Side-chain chemistry at an antibody interface with a Rieske protein

The target was a Rieske (2Fe-2S) protein from Planctomycetota, possibly a single domain of it: MVLGTVRFLYPNVSSEPPSKVKVGTPDLYEEGKVNERFKDQNIWVVRDKGIIYALSTTCTHLGCTPNWLEREGKFKCPCHGSGFKISGVNFEGPAPRPLERWAIKIGEDGQLVVDKGQKFQKELGQWVNPDSFVKVV

The starting binder was an antibody Fv with heavy and light chains: VH: QVQLQQSGAELVKPGASVKLSCKASGYNFRYYDINWVRQRPEQGLEWIGWIDPLTGITQYNEKFKGKATLTTDTSSSTAYMQLSRLTSEDSAVYFCARDDDDDALDYWGQGTLVTVSA VL: DIVMTQSPATLSVTPGDRVSLSCRASQSIKAGLHWYQQKSHESPRLLIKYASFRASGIPSRFSGSGSGSDFTLSINSVEPEDVGVYYCQNDYFWITTFGAGTKLELK

Predicted structure:
Amino acid sequence: MVLGTVRFLYPNVSSEPPSKVKVGTPDLYEEGKVNERFKDQNIWVVRDKGIIYALSTTCTHLGCTPNWLEREGKFKCPCHGSGFKISGVNFEGPAPRPLERWAIKIGEDGQLVVDKGQKFQKELGQWVNPDSFVKVV
Amino acid sequence: QVQLQQSGAELVKPGASVKLSCKASGYNFRYYDINWVRQRPEQGLEWIGWIDPLTGITQYNEKFKGKATLTTDTSSSTAYMQLSRLTSEDSAVYFCARDDDDDALDYWGQGTLVTVSA
Amino acid sequence: DIVMTQSPATLSVTPGDRVSLSCRASQSIKAGLHWYQQKSHESPRLLIKYASFRASGIPSRFSGSGSGSDFTLSINSVEPEDVGVYYCQNDYFWITTFGAGTKLELK
Repeated sequence: MVLGTVRFLYPNVSSEPPSKVKVGTPDLYEEGKVNERFKDQNIWVVRDKGIIYALSTTCTHLGCTPNWLEREGKFKCPCHGSGFKISGVNFEGPAPRPLERWAIKIGEDGQLVVDKGQKFQKELGQWVNPDSFVKVV
Repeated sequence: QVQLQQSGAELVKPGASVKLSCKASGYNFRYYDINWVRQRPEQGLEWIGWIDPLTGITQYNEKFKGKATLTTDTSSSTAYMQLSRLTSEDSAVYFCARDDDDDALDYWGQGTLVTVSA
Repeated sequence: DIVMTQSPATLSVTPGDRVSLSCRASQSIKAGLHWYQQKSHESPRLLIKYASFRASGIPSRFSGSGSGSDFTLSINSVEPEDVGVYYCQNDYFWITTFGAGTKLELK
């Protein structure tokens, strides 16, 4: 009998797929703030309105990386000036749609796990999917 | 429970301005946009604009730019709309409504009647 | 601007009827459409979000379908309290517009 997650390489088979990133427990994240610790992995972790969600850092216009302007409470793309709310919703062109969300869940160890193998697009109604956020009340 | 309580009816003369209020309760006011919608007598709904109370960012229907000005006061959880240079065509009921987590207008105020009469 | 066209303008029905209300966008809005009901002398009430998801507390006789530019609100067995005007609203881009409404009335 083999332990389910134990694998060859690591202590074992439990290696995460390359697309999954553990980003810590929900209590690390402050309401109303954008956390940029994982920006180099194309992830912003946001806690806002009692949920945590993971935004792609890729601008939906032509793929530049927006800047989070904390004092102004918005993302602003340096390439062509697209603006996004903290939610990722675009409010200023030329970006034609909101930022995408990555899948996110709380794992059995209590850590948030972001899965970049699944994305959710607001303009397709996909943000209603509970896999696109974690409730933290 | 979420409630949006709007200010009372206004009777004003042409050329005047009016400032309507929408007081929110039962939720964290700073985290949800407030939309304003006009309904003229026996007519449909016209979107005026929205305001994000957290950032002050606004967006307006082009038809209402220069006519409507949206502001908020987060300390009193109140959204405001000022309507300028009123004409008889501005006589209507004006609603405020909250965006929900899915950007639908899930809670509406009771409406404020504005009557512009010479 | 995206123009939302609703049809019919008025629909006269008998309780128990199955009815469908149409909303057409002048260009694709994907699934970014919401439906509202407004009864006489009341504020609008959210029925359906993102074309097909019922809002909290909305009876199951209401359903929505469609994507792109053509959308339908269905009531599978109309009740007398369903009398009112039904509006569609696009939520595509940062600009929103309403359709002109479909009035549902009893014969």

Residues are numbered sequentially along each chain, without an antibody numbering scheme. All structures and binding effects here were predicted by computer, and none was measured.

The site mixed charged target residues, including Glu31, Asp48, Lys49, Lys85, Lys122 and Glu123, with nonpolar ones such as Phe91, Leu124, Trp127 and Val128. At the start, the heavy chain covered the region around Lys49, Lys85 and Phe91, while the light chain lay along the stretch from Lys122 to Val128 and also reached Phe91. Each candidate was made from, and compared with, the best design so far, called the parent.

The sequence containing heavy D102V was predicted to bind the target far more tightly than the starting design. Heavy Asp102, in CDR-H3, had only grazed target Lys122 and Val128, whereas valine settled against Trp127 and Val128. A carboxylate is costly to strip of water beside such a nonpolar surface, so a hydrophobic side chain probably suited it better. Elsewhere, heavy Asp99 gained a salt bridge to target Lys49, and heavy Tyr31 lost its backbone hydrogen bond to that lysine. This candidate became the parent.

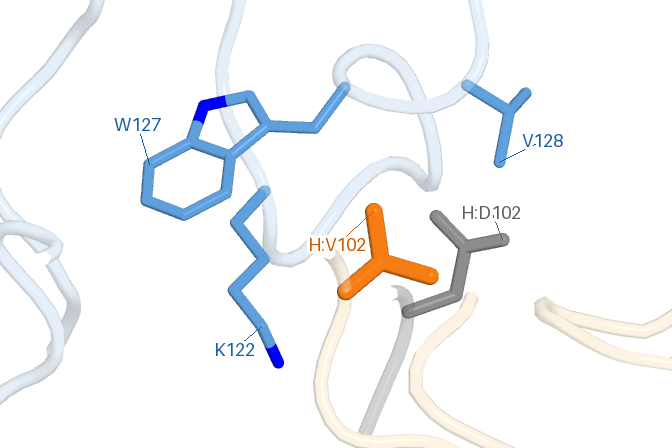
Heavy D102V beside target Lys122, Trp127 and Val128, with the old side chain in gray, the new one in orange and target residues in blue. Only one of the repeated predictions is pictured each time, with dashes for its possible hydrogen bonds; the text goes by what most predictions agree on, which may be fewer bonds.

Heavy L54R/D101H with light K30L came out as probably tighter than the parent. In CDR-H2, heavy Leu54 had hardly reached target Gly32; arginine hydrogen-bonded to that residue's backbone, formed a salt bridge with Asp48 and rested against Ile86. In CDR-H3, histidine turned the marginal contacts of heavy Asp101 into packing against target Lys49, Ile51 and Phe133. Light Leu30, in CDR-L1, touched target Glu123 and Leu124 as the lysine had. The credit could not be divided among the three replacements, and all were carried forward.

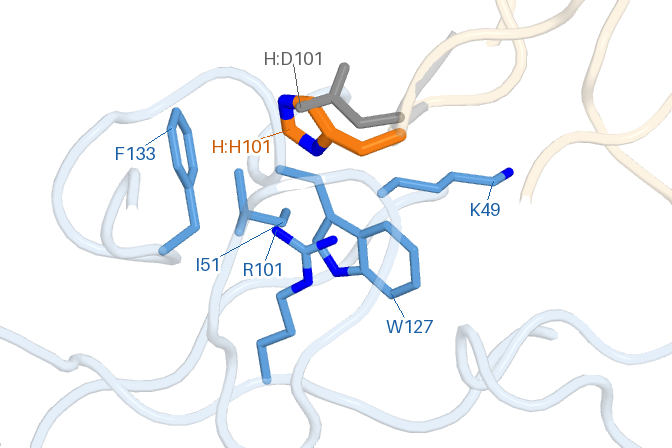
Heavy D101H among target Lys49, Ile51, Arg101, Trp127 and Phe133.

For the light D91T variant, the prediction was much worse binding. Light Asp91, in CDR-L3, had formed a salt bridge with target Lys122, while the neutral threonine found no lasting partner. The missing charge pair was the likeliest cause, although heavy Tyr32 also lost its hold on target Lys49, which heavy Tyr31 and Asp33 now contacted. The parent was kept.

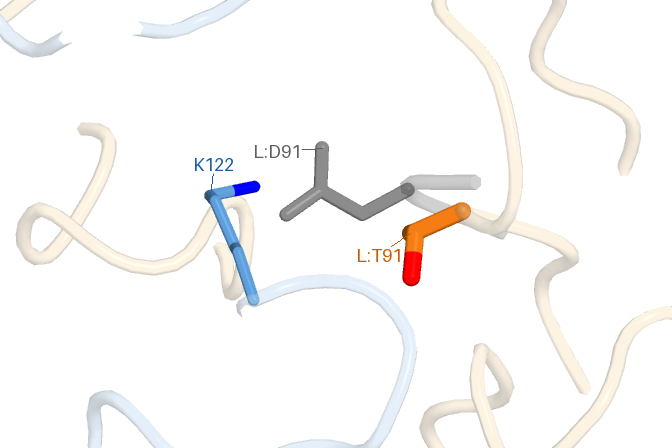
Light D91T near target Lys122.

The variant combining heavy Y31R/Y32S with light L30I, set against the parent, was a weaker binder in the model. In CDR-H1, heavy Arg31 gave up the tyrosine's contact with target Gly32 but reached Lys49 and formed a salt bridge with Glu31. Heavy Tyr32 had lain against target Lys49 and hydrogen-bonded to its backbone, whereas serine scarcely reached it. Light Ile30 kept the leucine's contacts. The loss at heavy position 32 may have outweighed the new salt bridge, though this combination could not establish that. None was retained.

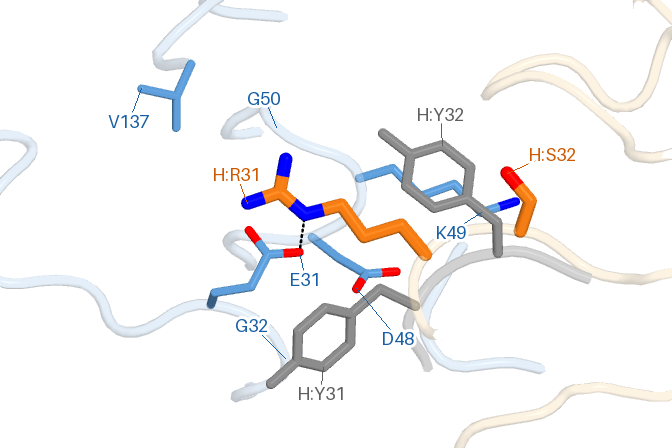
Heavy Y31R/Y32S near target Glu31, Gly32, Asp48 and Lys49.

The heavy D100N replacement was expected to leave the antibody less able to bind. Heavy Asp100, in CDR-H3, had only brushed target Lys49, and asparagine made no persistent contact, so direct contacts explained little. The acid may have attracted the lysine from a distance or helped hold the loops in place. Heavy Tyr32 again lost its contacts with Lys49 as heavy Tyr31 moved onto that residue. The aspartate stayed.

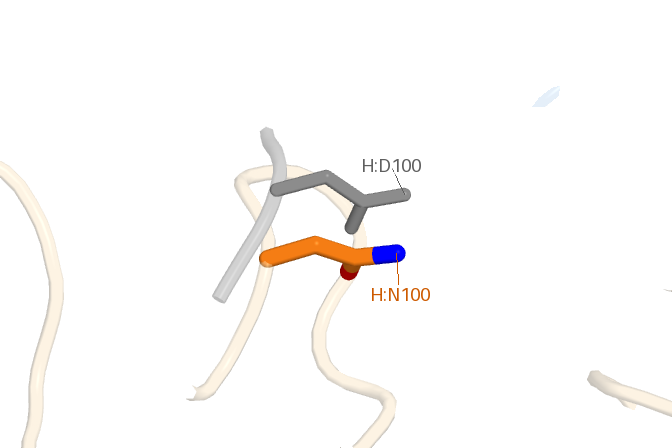
Heavy D100N, with no target residue close enough to be drawn.

With light G32A, the complex was predicted to form about as readily as before. Glycine and alanine at this CDR-L1 position both lay at the edge of contact with target Glu123. The extra methyl group apparently neither filled a useful space nor caused a clash, and the parent was unchanged.

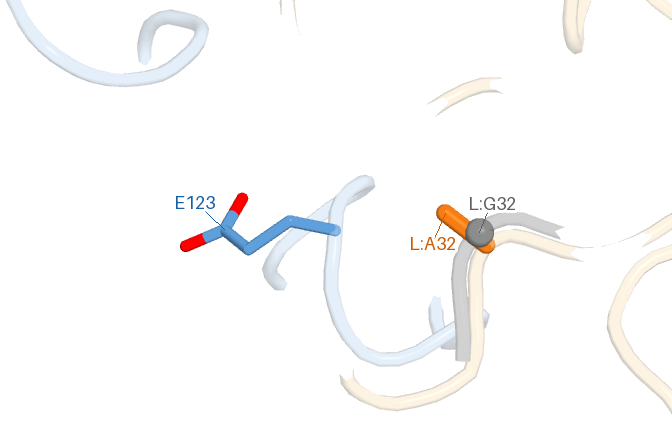
Light G32A near target Glu123.

The sequence containing heavy Y32Q and light A31L/F93L bound far more loosely in the prediction. Heavy Gln32 still touched target Lys49 but lacked the hydrogen bond to its backbone. In CDR-L1, light Leu31 kept the alanine's contact with target Leu124 but lost the backbone-to-backbone hydrogen bond with Glu123, perhaps because its bulk displaced the loop. In CDR-L3, light Leu93 all but lost the phenylalanine's packing against target Pro96. Each loss could have contributed, and the candidate was dropped.

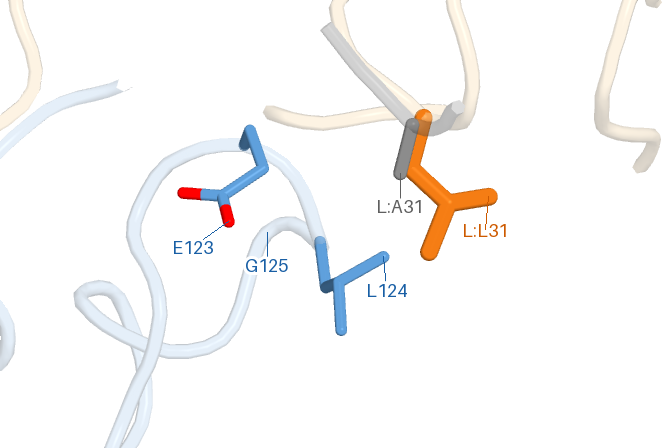
Light A31L beside target Glu123, Leu124 and Gly125.

Heavy Y31S emerged from the modelling as probably tighter than the parent. The tyrosine had leaned against target Glu31 and Gly32. Serine hydrogen-bonded to Glu31 and Asp48, sat against Lys49 and restored the backbone hydrogen bond to it. A small hydroxyl-bearing residue seemed to fit among these charged groups better than a large ring. Farther away, light Phe93 gained contacts with target Arg97 and Pro98, while heavy Asp99 lost its salt bridge. The serine was carried forward.

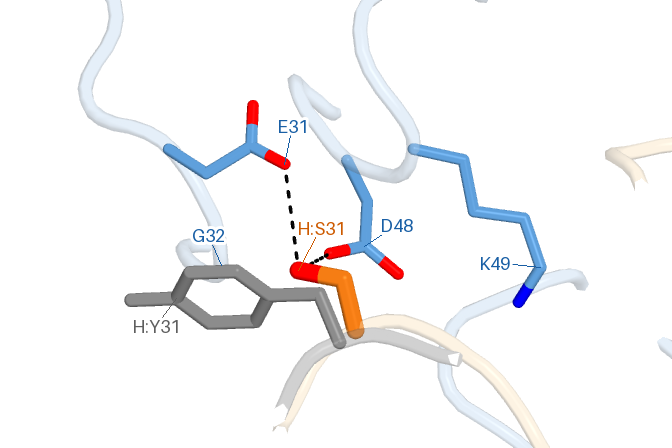
Heavy Y31S among target Glu31, Gly32, Asp48 and Lys49.

For the heavy D52Y variant, the prediction was better binding. Heavy Asp52, in CDR-H2, had made only fleeting contact with target Lys85. Tyrosine reached far enough to hydrogen-bond with Asp48 and lie against Ile86, and removing a negative charge near Asp48 may also have helped. Heavy Asp99 regained its salt bridge with target Lys49, although heavy Arg54 slipped off Ile86 and heavy Ile57 off Phe91. This candidate became the parent.

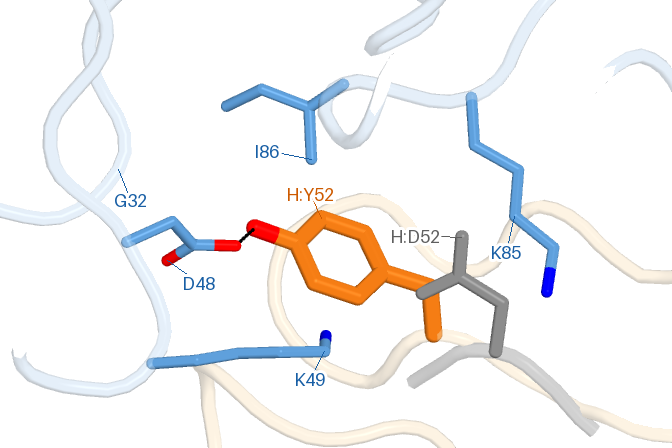
Heavy D52Y near target Asp48, Lys85 and Ile86.

The light D91F variant, set against that parent, was computed to be a weaker binder. The ring made only glancing contact with target Lys122, and the salt bridge disappeared. Light Tyr50 gained a hydrogen bond to the Lys122 backbone, but light Ala31 lost its bond to Glu123. Since threonine had also fared poorly here, the negative charge appeared to be what mattered, and the aspartate stayed.

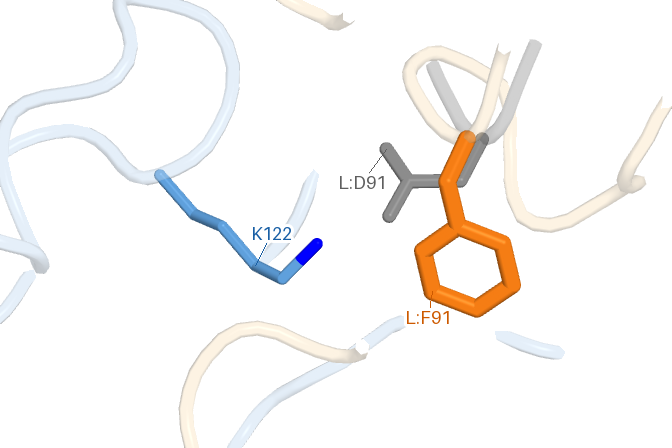
Light D91F near target Lys122.

The heavy V102F replacement was expected to leave the antibody about as able to bind. In this parent, valine rested on target Trp127, and phenylalanine extended the contact to Val128 and Phe133. Heavy Thr55 and Ile57 also gained contacts, but heavy His101 lost a hydrogen bond it had acquired with target Arg101. Gains and losses may have cancelled, or valine may already have supplied most of the hydrophobic benefit. Valine was kept.

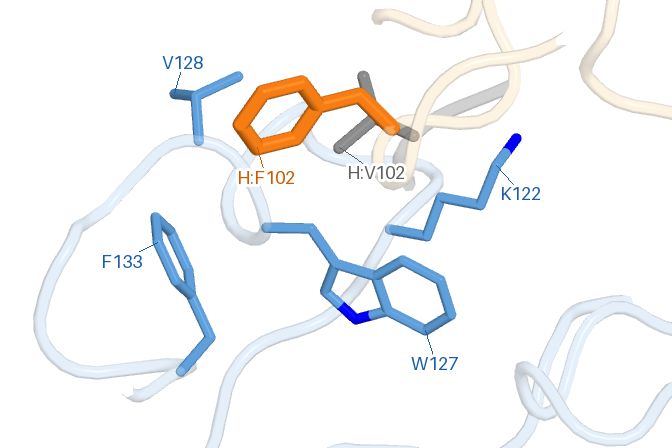
Heavy V102F beside target Trp127, Val128 and Phe133.

With heavy Y32N, the complex was predicted to form less readily. Asparagine still touched target Lys49 but did not bond to its backbone, and heavy Asp99 and His101 also lost their contacts with that lysine. This single replacement supported what the serine and glutamine combinations had suggested: the tyrosine probably helped hold Lys49 in place for its neighbours. The parent was kept.

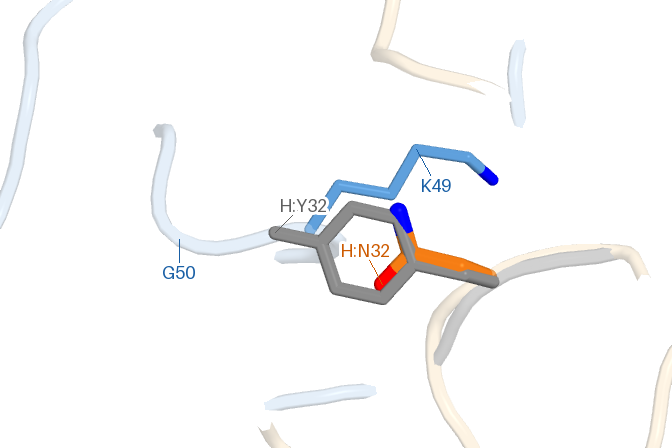
Heavy Y32N beside target Lys49 and Gly50.

The sequence containing heavy N28R/H101R/V102Y was modelled as binding more loosely. Heavy Arg28, in CDR-H1, lay against target Glu31, which asparagine had only skimmed, and heavy Tyr102 added Val128 to the contact with Trp127. Heavy Arg101 bonded to the target Lys49 backbone and still touched Ile51, but lacked the histidine's contacts with target Phe133 and Arg101. Meanwhile, heavy Tyr32 lost its bond to that same backbone, and heavy Ser31 and Tyr52 lost theirs to target Asp48. The arginine at 101 may have disturbed this network, but its effect was not isolated. None was retained.

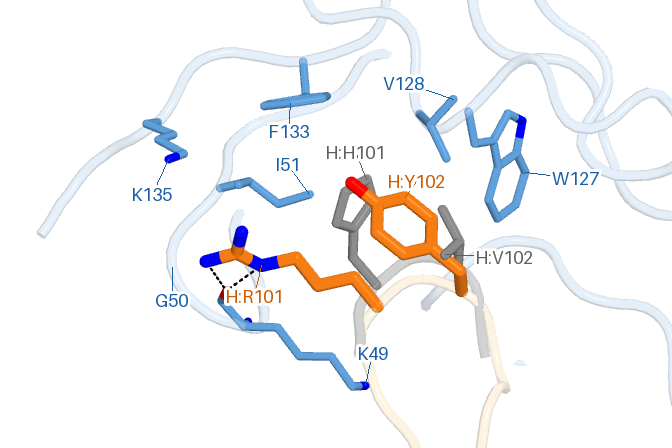
Heavy H101R/V102Y near target Lys49, Ile51, Trp127, Val128 and Phe133.

Heavy N28T/Y52T/I57L came out as probably indistinguishable from the parent in binding. Neither threonine held a contact, so the tyrosine's interactions with target Asp48 and Ile86 vanished, as did the bond from heavy Ser31 to Asp48. In CDR-H2, heavy Leu57 settled against target Lys74 and Phe91, where isoleucine had made little contact. That packing may have compensated, or part of the earlier gain at position 52 may have come simply from removing the aspartate. The parent was kept.

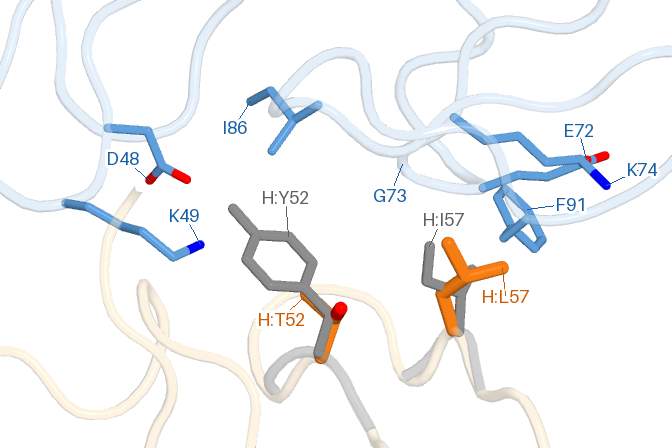
Heavy Y52T/I57L near target Asp48, Lys74, Ile86 and Phe91.

The best design overall carried heavy Y31S/D52Y/L54R/D101H/D102V and light K30L. It was predicted to bind far better than the start, with a confidently modelled interface. Its sequence was: VH: QVQLQQSGAELVKPGASVKLSCKASGYNFRSYDINWVRQRPEQGLEWIGWIYPRTGITQYNEKFKGKATLTTDTSSSTAYMQLSRLTSEDSAVYFCARDDHVDALDYWGQGTLVTVSA VL: DIVMTQSPATLSVTPGDRVSLSCRASQSILAGLHWYQQKSHESPRLLIKYASFRASGIPSRFSGSGSGSDFTLSINSVEPEDVGVYYCQNDYFWITTFGAGTKLELK

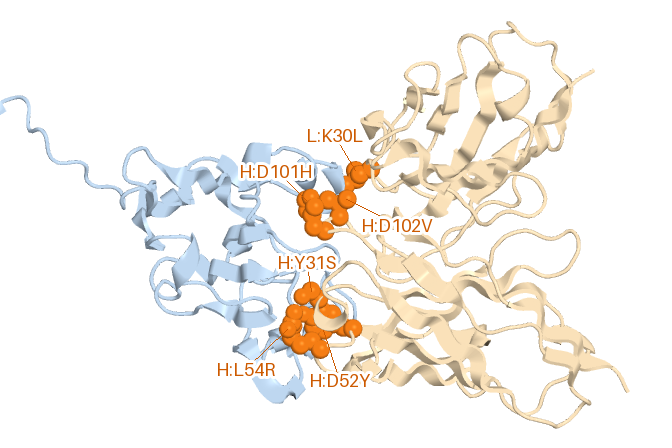
The final complex, with the target in pale blue, the binder in pale orange and side chains that differ from the start as orange spheres.

The predictions favored a hydrophobic residue at heavy 102 against target Trp127, with valine sufficient, and an acid at light 91 to pair with target Lys122. Around target Glu31, Asp48 and Lys49, they favored a small serine at heavy 31, tyrosine at heavy 32 and aspartate at heavy 100. Tyrosine was preferred to aspartate at heavy 52, though it was dispensable in one combination. Heavy Arg54, heavy His101 and light Leu30 were supported only as a group. Heavy Asp33 and Asp103 paired with target lysines and heavy Trp50 and light Trp94 met target Phe91, but these were never varied. The changes to avoid were an acid beside the nonpolar patch, neutral residues at light 91 or heavy 100, smaller polar residues at heavy 32 and, less certainly, bulk at light 31.